# Nanobody mutations against a JAMM-motif protein

The target is the proteasome lid subunit RPN8/RPN11 from Gammaproteobacteria, which contains a Jab1/MPN metalloenzyme (JAMM) motif.

Target sequence: MLSIRAGLLEAMLAQARRDHPLETCGIIAAPLGAKTAERLIAMDNASRSPTFFSFDPRQQLRVWRELDERDEECRVIYHSHTASVAYPSADDVRHAGDPNVHYVIVSTVPHSESPVRSFRIIDNKVTEESIHIVR

Starting nanobody, numbered sequentially along the chain: QLQLVETGGGLVKPGGSLRLSCVVSGFTNSNAINAWVRQAPGKELEWVSSIRTDDGDTYYEDSVKGRFTISTDNAKNTLYLQMSSLKPEDTAVYYCARIEGLYGAYVYWGQGTQVTVSS

Here is the predicted structure of the unmutated complex.
């Protein structure tokens, strides 16, 4: 189960719809030891691609340094799919690097029934989990 | 435990060359972003260059482009930074950094190696 602060699901959707048809990406930080992910940080997609993403390495380094300074951890890595459902692609699975991170996929395909879904990716095995909104 | 060990720093005259090496051990994902980052005295950390292991794409900070070359030897798990045409403003501690997986949540850091460019 992924617990996120109220409003963050809508923020991810808004970012993804604004950037369509390019894939959007970012993270949600949580204080170390906290249950709830609280702080959304939009990231630039260095790939500038409608079909995959990568973080800009300058931005990623700066952001992770900021997390350390604030005693936060990266709890969620999210990105959008512009032409498919909210499910990890084979490339997404292959590139996942931390089994403790929650991978959230946002679909900008019109009329998607579940446009935001959360997954754990451990040893290349994908498991879907529920999202709990905390006010 | 993932570890990064830098070597190859030293004192060099302006216009000279050095090659930095970073040996990476203990990783669990062969896909990564490997990077060089530097900190000059009294300054903030500055990203220098990075390379993706899956396709070999490279990225450079504008002030080093054309002078520095990042590369890897995956058989030896070693990251290199070939530095040429060195200038006094390149004087810094150079750190190796690794993001394990291309979507990994953590950046791992080495201890750093000093590069000094002076007459």
């Amino acid at each position: 189960m992924l617990s996120i602060r109220a409003g963050l699901l809508e923020a991810m959707l808004a970012q993804a719809r604004r950037d369509h048809p390019l894939e959007t990406c970012g993270i949600i930080a949580a204080p170390l030891g906290a249950k709830t992910a609280e702080r959304l940080i939009a990231m630039d997609n260095a790939s500038r691609s409608p079909t995959f993403f990568s973080f800009d390495p300058r931005q990623q380094l700066r952001v992770w340094r900021e997390l350390d300074e604030r005693d936060e951890e990266c709890r969620v890595i999210y990105h959008s799919h512009t032409a498919s459902v909210a499910y990890p692609s084979a490339d997404d699975v292959r590139h996942a690097g931390d089994p403790n991170v929650h991978y959230v996929i946002v679909s900008t395909v019109p009329h998607s029934e579940s446009p935001v879904r959360s997954f754990r990716i451990i040893d290349n095995k994908v498991t879907e989990e529920s999202i709990h909104i905390v006010r | 435990q993932l570890q990064l060990v830098e070597t190859g720093g030293g004192l060099v005259k302006p216009g000279g060359s050095l090659r930095l090496s970073c040996v990476v051990s203990g990783f669990t994902n062969s896909n990564a972003i490997n990077a060089w980052v530097r900190q000059a005295p009294g300054k903030e950390l500055e990203w220098v260059s990075s390379i993706r292991t899956d396709d070999g794409d490279t990225y450079y900070e504008d002030s080093v482009k054309g002078r520095f070359t990042i590369s890897t030897d995956n058989a030896k798990n070693t990251l290199y930074l070939q530095m040429s045409s060195l200038k006094p403003e390149d004087t810094a501690v150079y750190y190796c950094a690794r993001i394990e997986g291309l979507y990994g949540a953590y950046v791992y850091w080495g201890q750093g190696t000093q590069v000094t460019v002076s007459s």

All structures and outcomes described here are computed predictions, and none has been measured in an experiment.

1. With the starting nanobody as the reference, what does A105L+V107L do to its CDR3 loop? A105 hydrogen-bonds through its backbone to target W64 and touches target C74 and D98, while V107 rests against target L61 and W64. The pair is predicted to be harmful. No reliable binding pose emerges, so crowding by the larger leucines is only a guess.

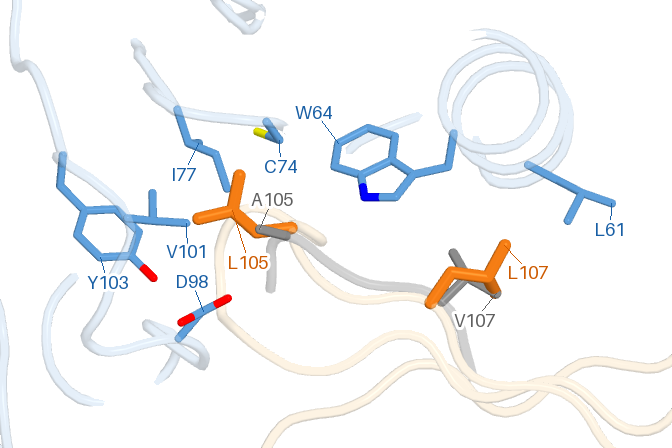
A105L+V107L overlaid on the reference pose near target L61, W64, C74 and D98, with old side chains gray, new ones orange and target residues blue. Dashes in these pictures mark polar contacts in a single prediction; the text goes by what most predictions agree on, which may be fewer bonds.

2. How does Y103P+V107I fare? Binder Y103 lies against target F53, D92 and H95 and hydrogen-bonds to the backbones of F53 and H95; V107 touches target L61 and W64. This mutant is predicted to be harmful, and its placement is uncertain. Proline may distort the loop, though its effect cannot be separated from the isoleucine's.

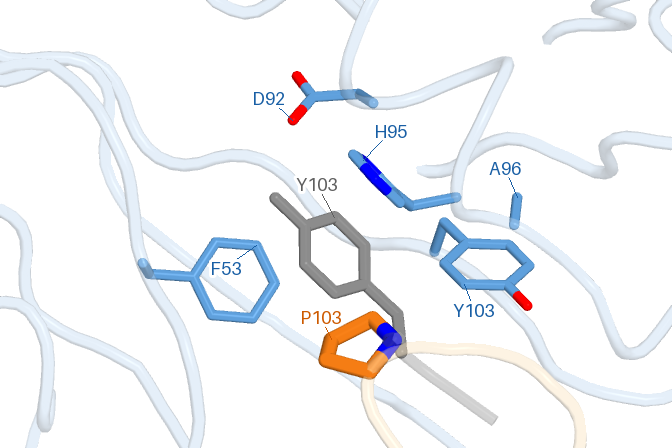
Y103P beside target F53, D92 and H95.

3. What follows from N31G+Y106S, which shrinks binder residues touching target H95 and D98, respectively? The change is predicted to be harmless but brings no gain, so the reference stays. S106 hydrogen-bonds to target D98, while G31 has no lasting contact and binder W47 leaves target P57. Gains and losses may cancel.

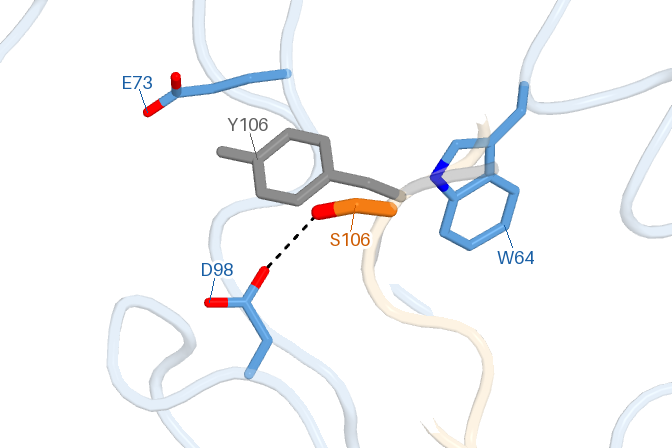
Y106S with target W64, E73 and D98.

4. What about N31P alone, where the CDR1 asparagine leans on target H95? The prediction is neutral. Proline keeps that contact, although binder N29 loses its hydrogen bond to the backbone of target A96, suggesting that this bond matters little.

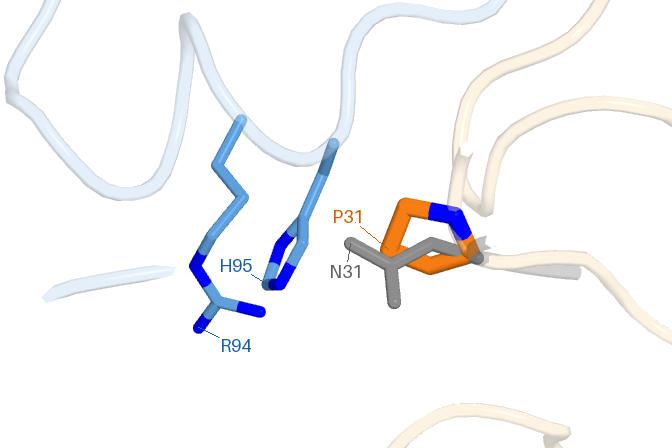
N31P next to target R94 and H95.

5. How does Y103W affect the binder's aromatic contact with target F53, D92 and H95? It is predicted to be harmless, ranking level with the reference. Tryptophan keeps those neighbours and reaches target H79 and the target's own Y103, but gives up the hydrogen bonds to F53 and H95. Wider packing may just repay that loss.

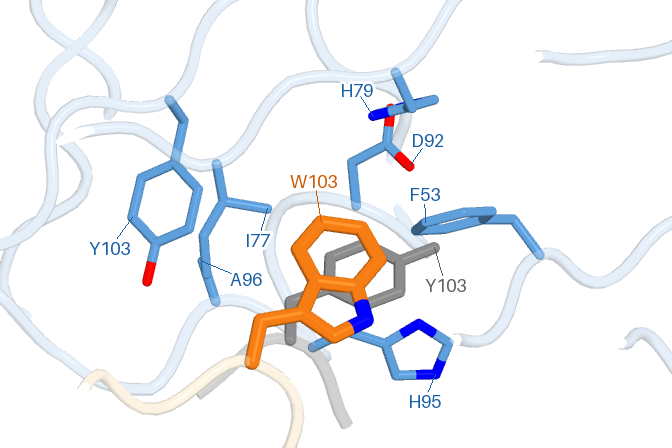
Y103W among target F53, H79, D92, H95 and Y103.

6. What happens with E100R+G104K? Binder E100 only grazes target G97, and G104 brushes target Q60, W64, I77 and G97. Together the mutations are predicted to be harmful. There is no dependable pose to explain why, though two long, positive side chains may be hard to fit here.

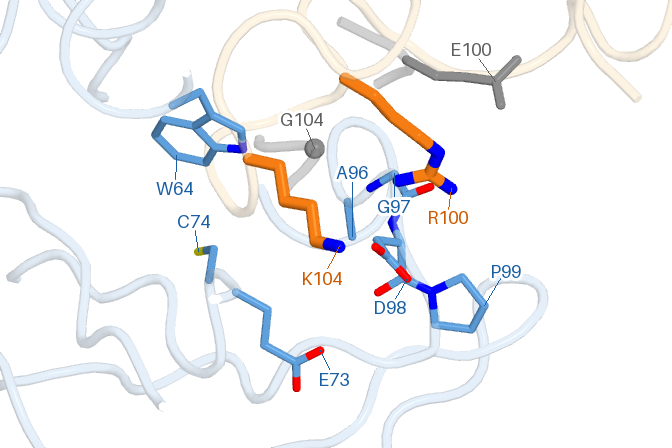
E100R+G104K overlaid on the reference pose near target W64, E73, G97 and D98.

7. Does N31L, a hydrophobic replacement for the asparagine against target H95, make a difference? It is predicted to be harmless, with no advantage. Leucine touches target R94 and H95, binder Y103 reaches target F52, and the backbone of binder G104 bonds to target Q60. Since glycine and proline are also tolerated, position 31 seems undemanding.

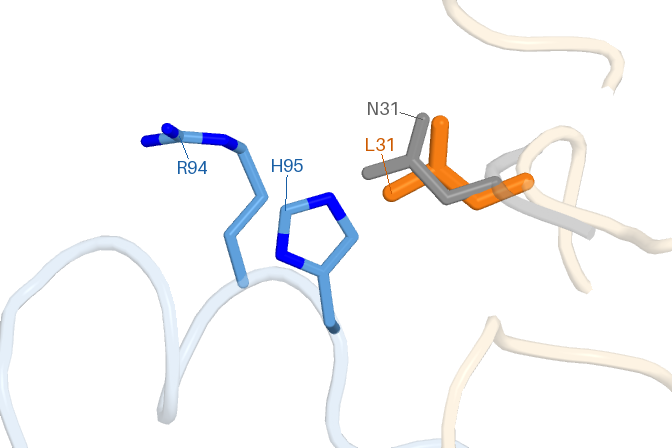
N31L alongside target R94 and H95.

8. What does Y103Q do by removing the ring that lies against target F53, D92 and H95? It is predicted to be very helpful, and this mutant becomes the reference. Glutamine still touches F53 and H95 and bonds to the F53 backbone, but drops the D92 contact and the H95 backbone bond. The pose shifts: binder I99 meets target P57, and binder G104 and Y106 hydrogen-bond to target Q60 and D98, respectively, while binder N29, W47 and L102 lose contacts. A slimmer side chain probably lets CDR3 settle differently.

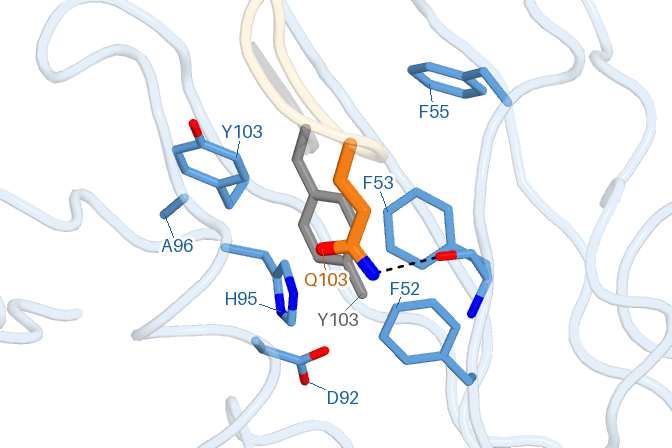
Y103Q amid target F52, F53, D92 and H95.

9. What comes of Y106S, now that this tyrosine both touches and hydrogen-bonds to target D98? The mutation is predicted to be strongly helpful and is carried forward. Serine bonds to D98 through side chain and backbone, and binder A105 gains a backbone bond to D98 and contact with target C74. Removing the ring may let the loop sit closer. Mutant 3 showed no such benefit, perhaps because it retained binder Y103 or also carried N31G.

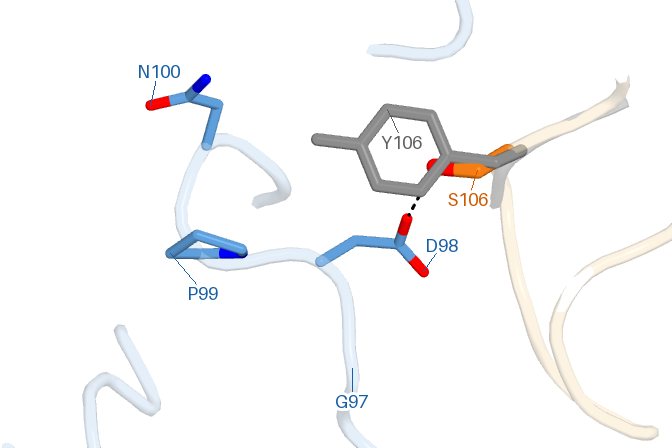
Y106S near target G97, D98, P99 and N100.

10. How does A105R fare, where alanine touches target C74 and D98 and its backbone bonds to target W64 and D98? It is predicted to be very harmful. Arginine only skims target W64, I77 and D98, and binder S106 loses its bonds to D98. Despite the nearby negative charge, the site seems to lack room for a long, positive residue.

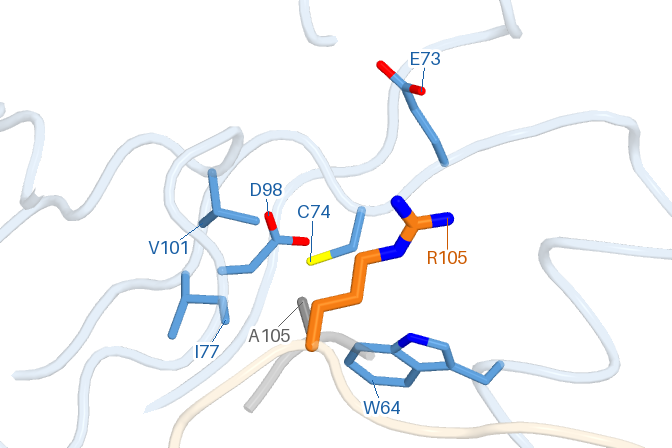
A105R with target W64, C74, I77 and D98.

11. Does swapping isomers matter in I99L+L102I? Binder I99 sits against target P57, Q60 and L61, and L102 pairs backbone to backbone with target F55. The swap is predicted to be severely harmful. Both positions keep their contacts, and I102 adds target F52, S54 and H95. However, binder G104 loses its bond to target Q60, and A105 its hold on target W64 and C74. Altered branching may displace the rest of the loop.

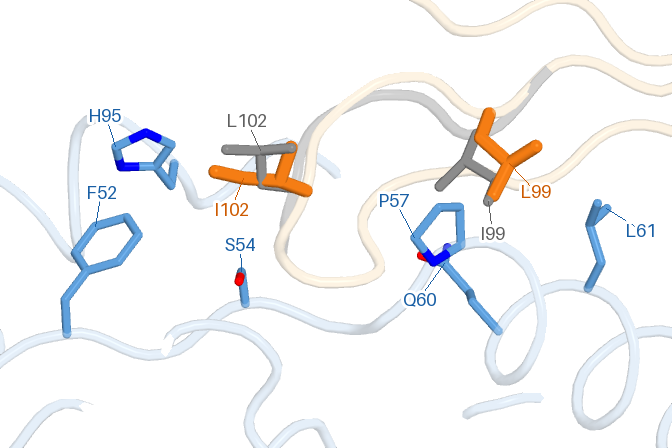
I99L+L102I against target F52, S54, P57, Q60, L61 and H95.

12. What is the effect of I33P, at a CDR1 residue resting on target P57? In the prediction it is very harmful. Proline makes no stable contact, binder I99 leaves target Q60, and binder A105 loses target C74 and its backbone bond to D98. Isoleucine may help position CDR3 as well as touching the target.

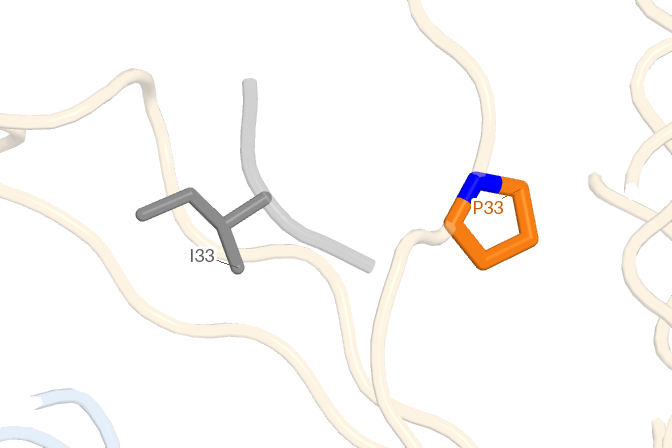
I33P, with the reference binder overlaid on the mutant's pose.

13. What if S106K replaces the serine that hydrogen-bonds to target D98? The mutation is predicted to be harmless, and the reference keeps serine. Lysine lies against D98, although the bonds to it from binder positions 105 and 106 disappear. Opposite charges may compensate, so those bonds are apparently not the only way to engage the aspartate.

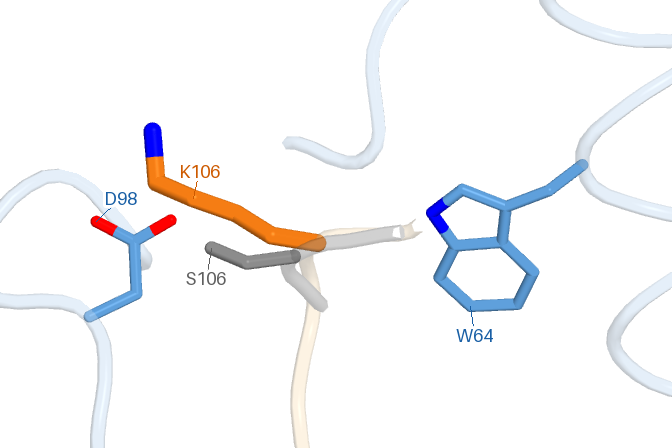
S106K beside target W64 and D98.

14. With S106 in place, how does Q103Y compare? The glutamine touches target F53 and H95 and bonds to the F53 backbone. Restoring tyrosine is predicted to be highly harmful. It adds contacts with target D92 and A96 and a backbone bond with H95, but binder I33 and I99 leave target P57, and binder L102 unpairs from target F55. The ring seems to gain locally at its neighbours' expense.

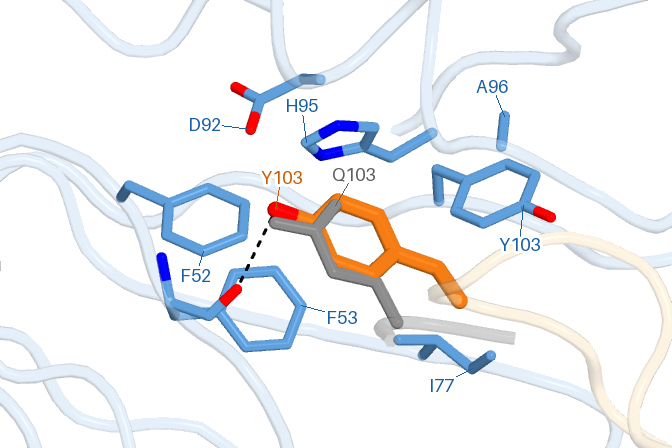
Q103Y among target F53, D92, H95 and A96.

15. What does A97L+L102H bring? Binder A97 is in marginal contact with target L61, and the L102 backbone pairs with target F55. The combination is predicted to be very harmful. It yields no trustworthy pose, so contacts cannot explain the result or assign it to either mutation.

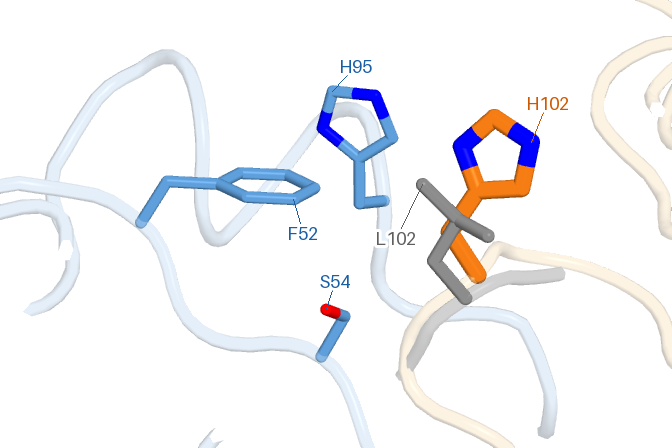
L102H near target F52, S54 and H95.

16. How does Y59R+G104S turn out? Binder Y59, in CDR2, has no consistent target contact, while the G104 backbone bonds to target Q60. The pair is predicted to be helpful, and both mutations enter the reference. S104 keeps that bond and adds one to target D98, and binder Q39 bonds to target R65. R59 also lacks a steady partner, so the serine hydroxyl is the likelier cause, though no mutant isolates it.

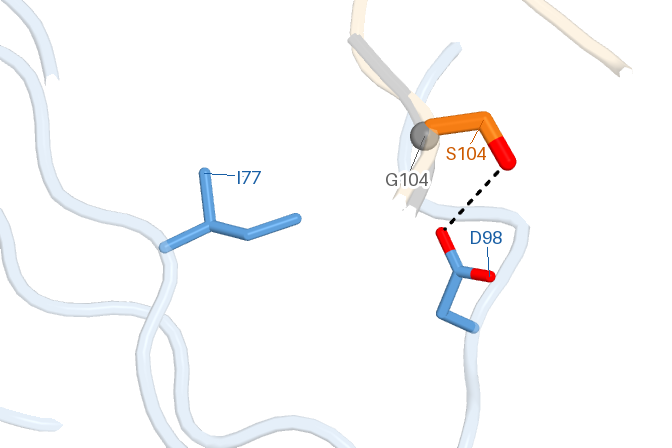
G104S next to target I77 and D98.

17. What results from I99V+S106E, given that binder I99 touches target P57, Q60 and L61 and S106 bonds to target D98? This mutant is predicted to be harmful. The shorter valine misses P57, glutamate puts a negative charge close to D98, and binder Q39 loses its bond to target R65. Lost packing and repulsion could both contribute.

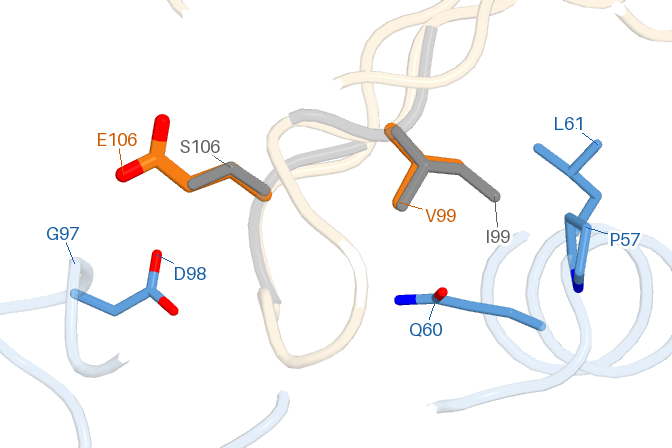
I99V+S106E with target P57, Q60, L61 and D98.

18. How does Q103Y behave alongside R59 and S104? Here the glutamine touches target F52, F53 and H95 and bonds to the F53 backbone. Tyrosine is again predicted to be very harmful. It adds target D92 and a backbone bond to target Y103, but binder L102, S104 and Q39 lose their bonds to target F55, D98 and R65, respectively. As before, the ring appears to unseat the loop.

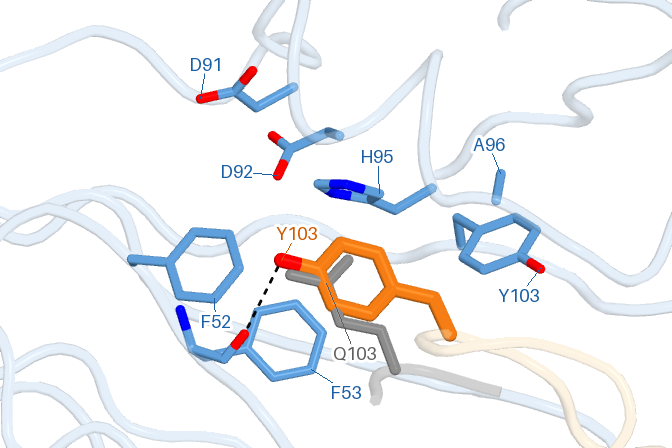
Q103Y surrounded by target F52, F53, D92, H95 and Y103.

The best design is mutant 16, which carries Y59R+Y103Q+G104S+Y106S. It is predicted to be far better than the start, with a confidently modelled interface.

Its sequence: QLQLVETGGGLVKPGGSLRLSCVVSGFTNSNAINAWVRQAPGKELEWVSSIRTDDGDTRYEDSVKGRFTISTDNAKNTLYLQMSSLKPEDTAVYYCARIEGLQSASVYWGQGTQVTVSS

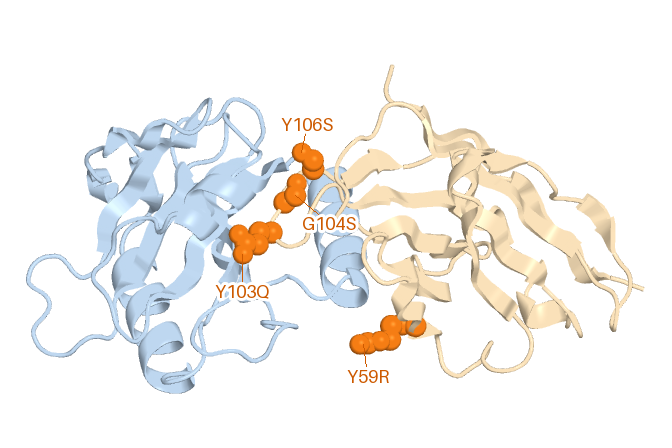
The whole final complex, with the target pale blue, the binder pale orange and the side chains of Y59R+Y103Q+G104S+Y106S as orange spheres.

Against this target, the predictions favor an interface carried by CDR3, much of it through backbone hydrogen bonds. At binder position 103 they prefer glutamine to an aromatic ring against target F52, F53 and H95. Small residues suit the next stretch, where binder S104, A105 and S106 all bond to target D98, with S104 also holding target Q60 and A105 target W64. Lysine is tolerated at 106.

The favored design also keeps hydrophobic binder residues along the target helix: I33 on P57, I99 on P57, Q60 and L61, and V107 on Q60 and W64. Binder L102 pairs with the backbone of target F55, while framework Q39, L45, W47 and W109 cover target R58, L61 and R65. Binder position 31 appears permissive.

The predictions argue against bulk at binder 105, proline at 33 and tyrosine at 103 or 106. On the weaker evidence of paired mutations, they also disfavor a negative charge at 106, a long side chain at 104 and reshaped side chains at 99, 102 or 107. Extra contacts at one residue tend not to pay when they cost the loop its backbone bonds to the target.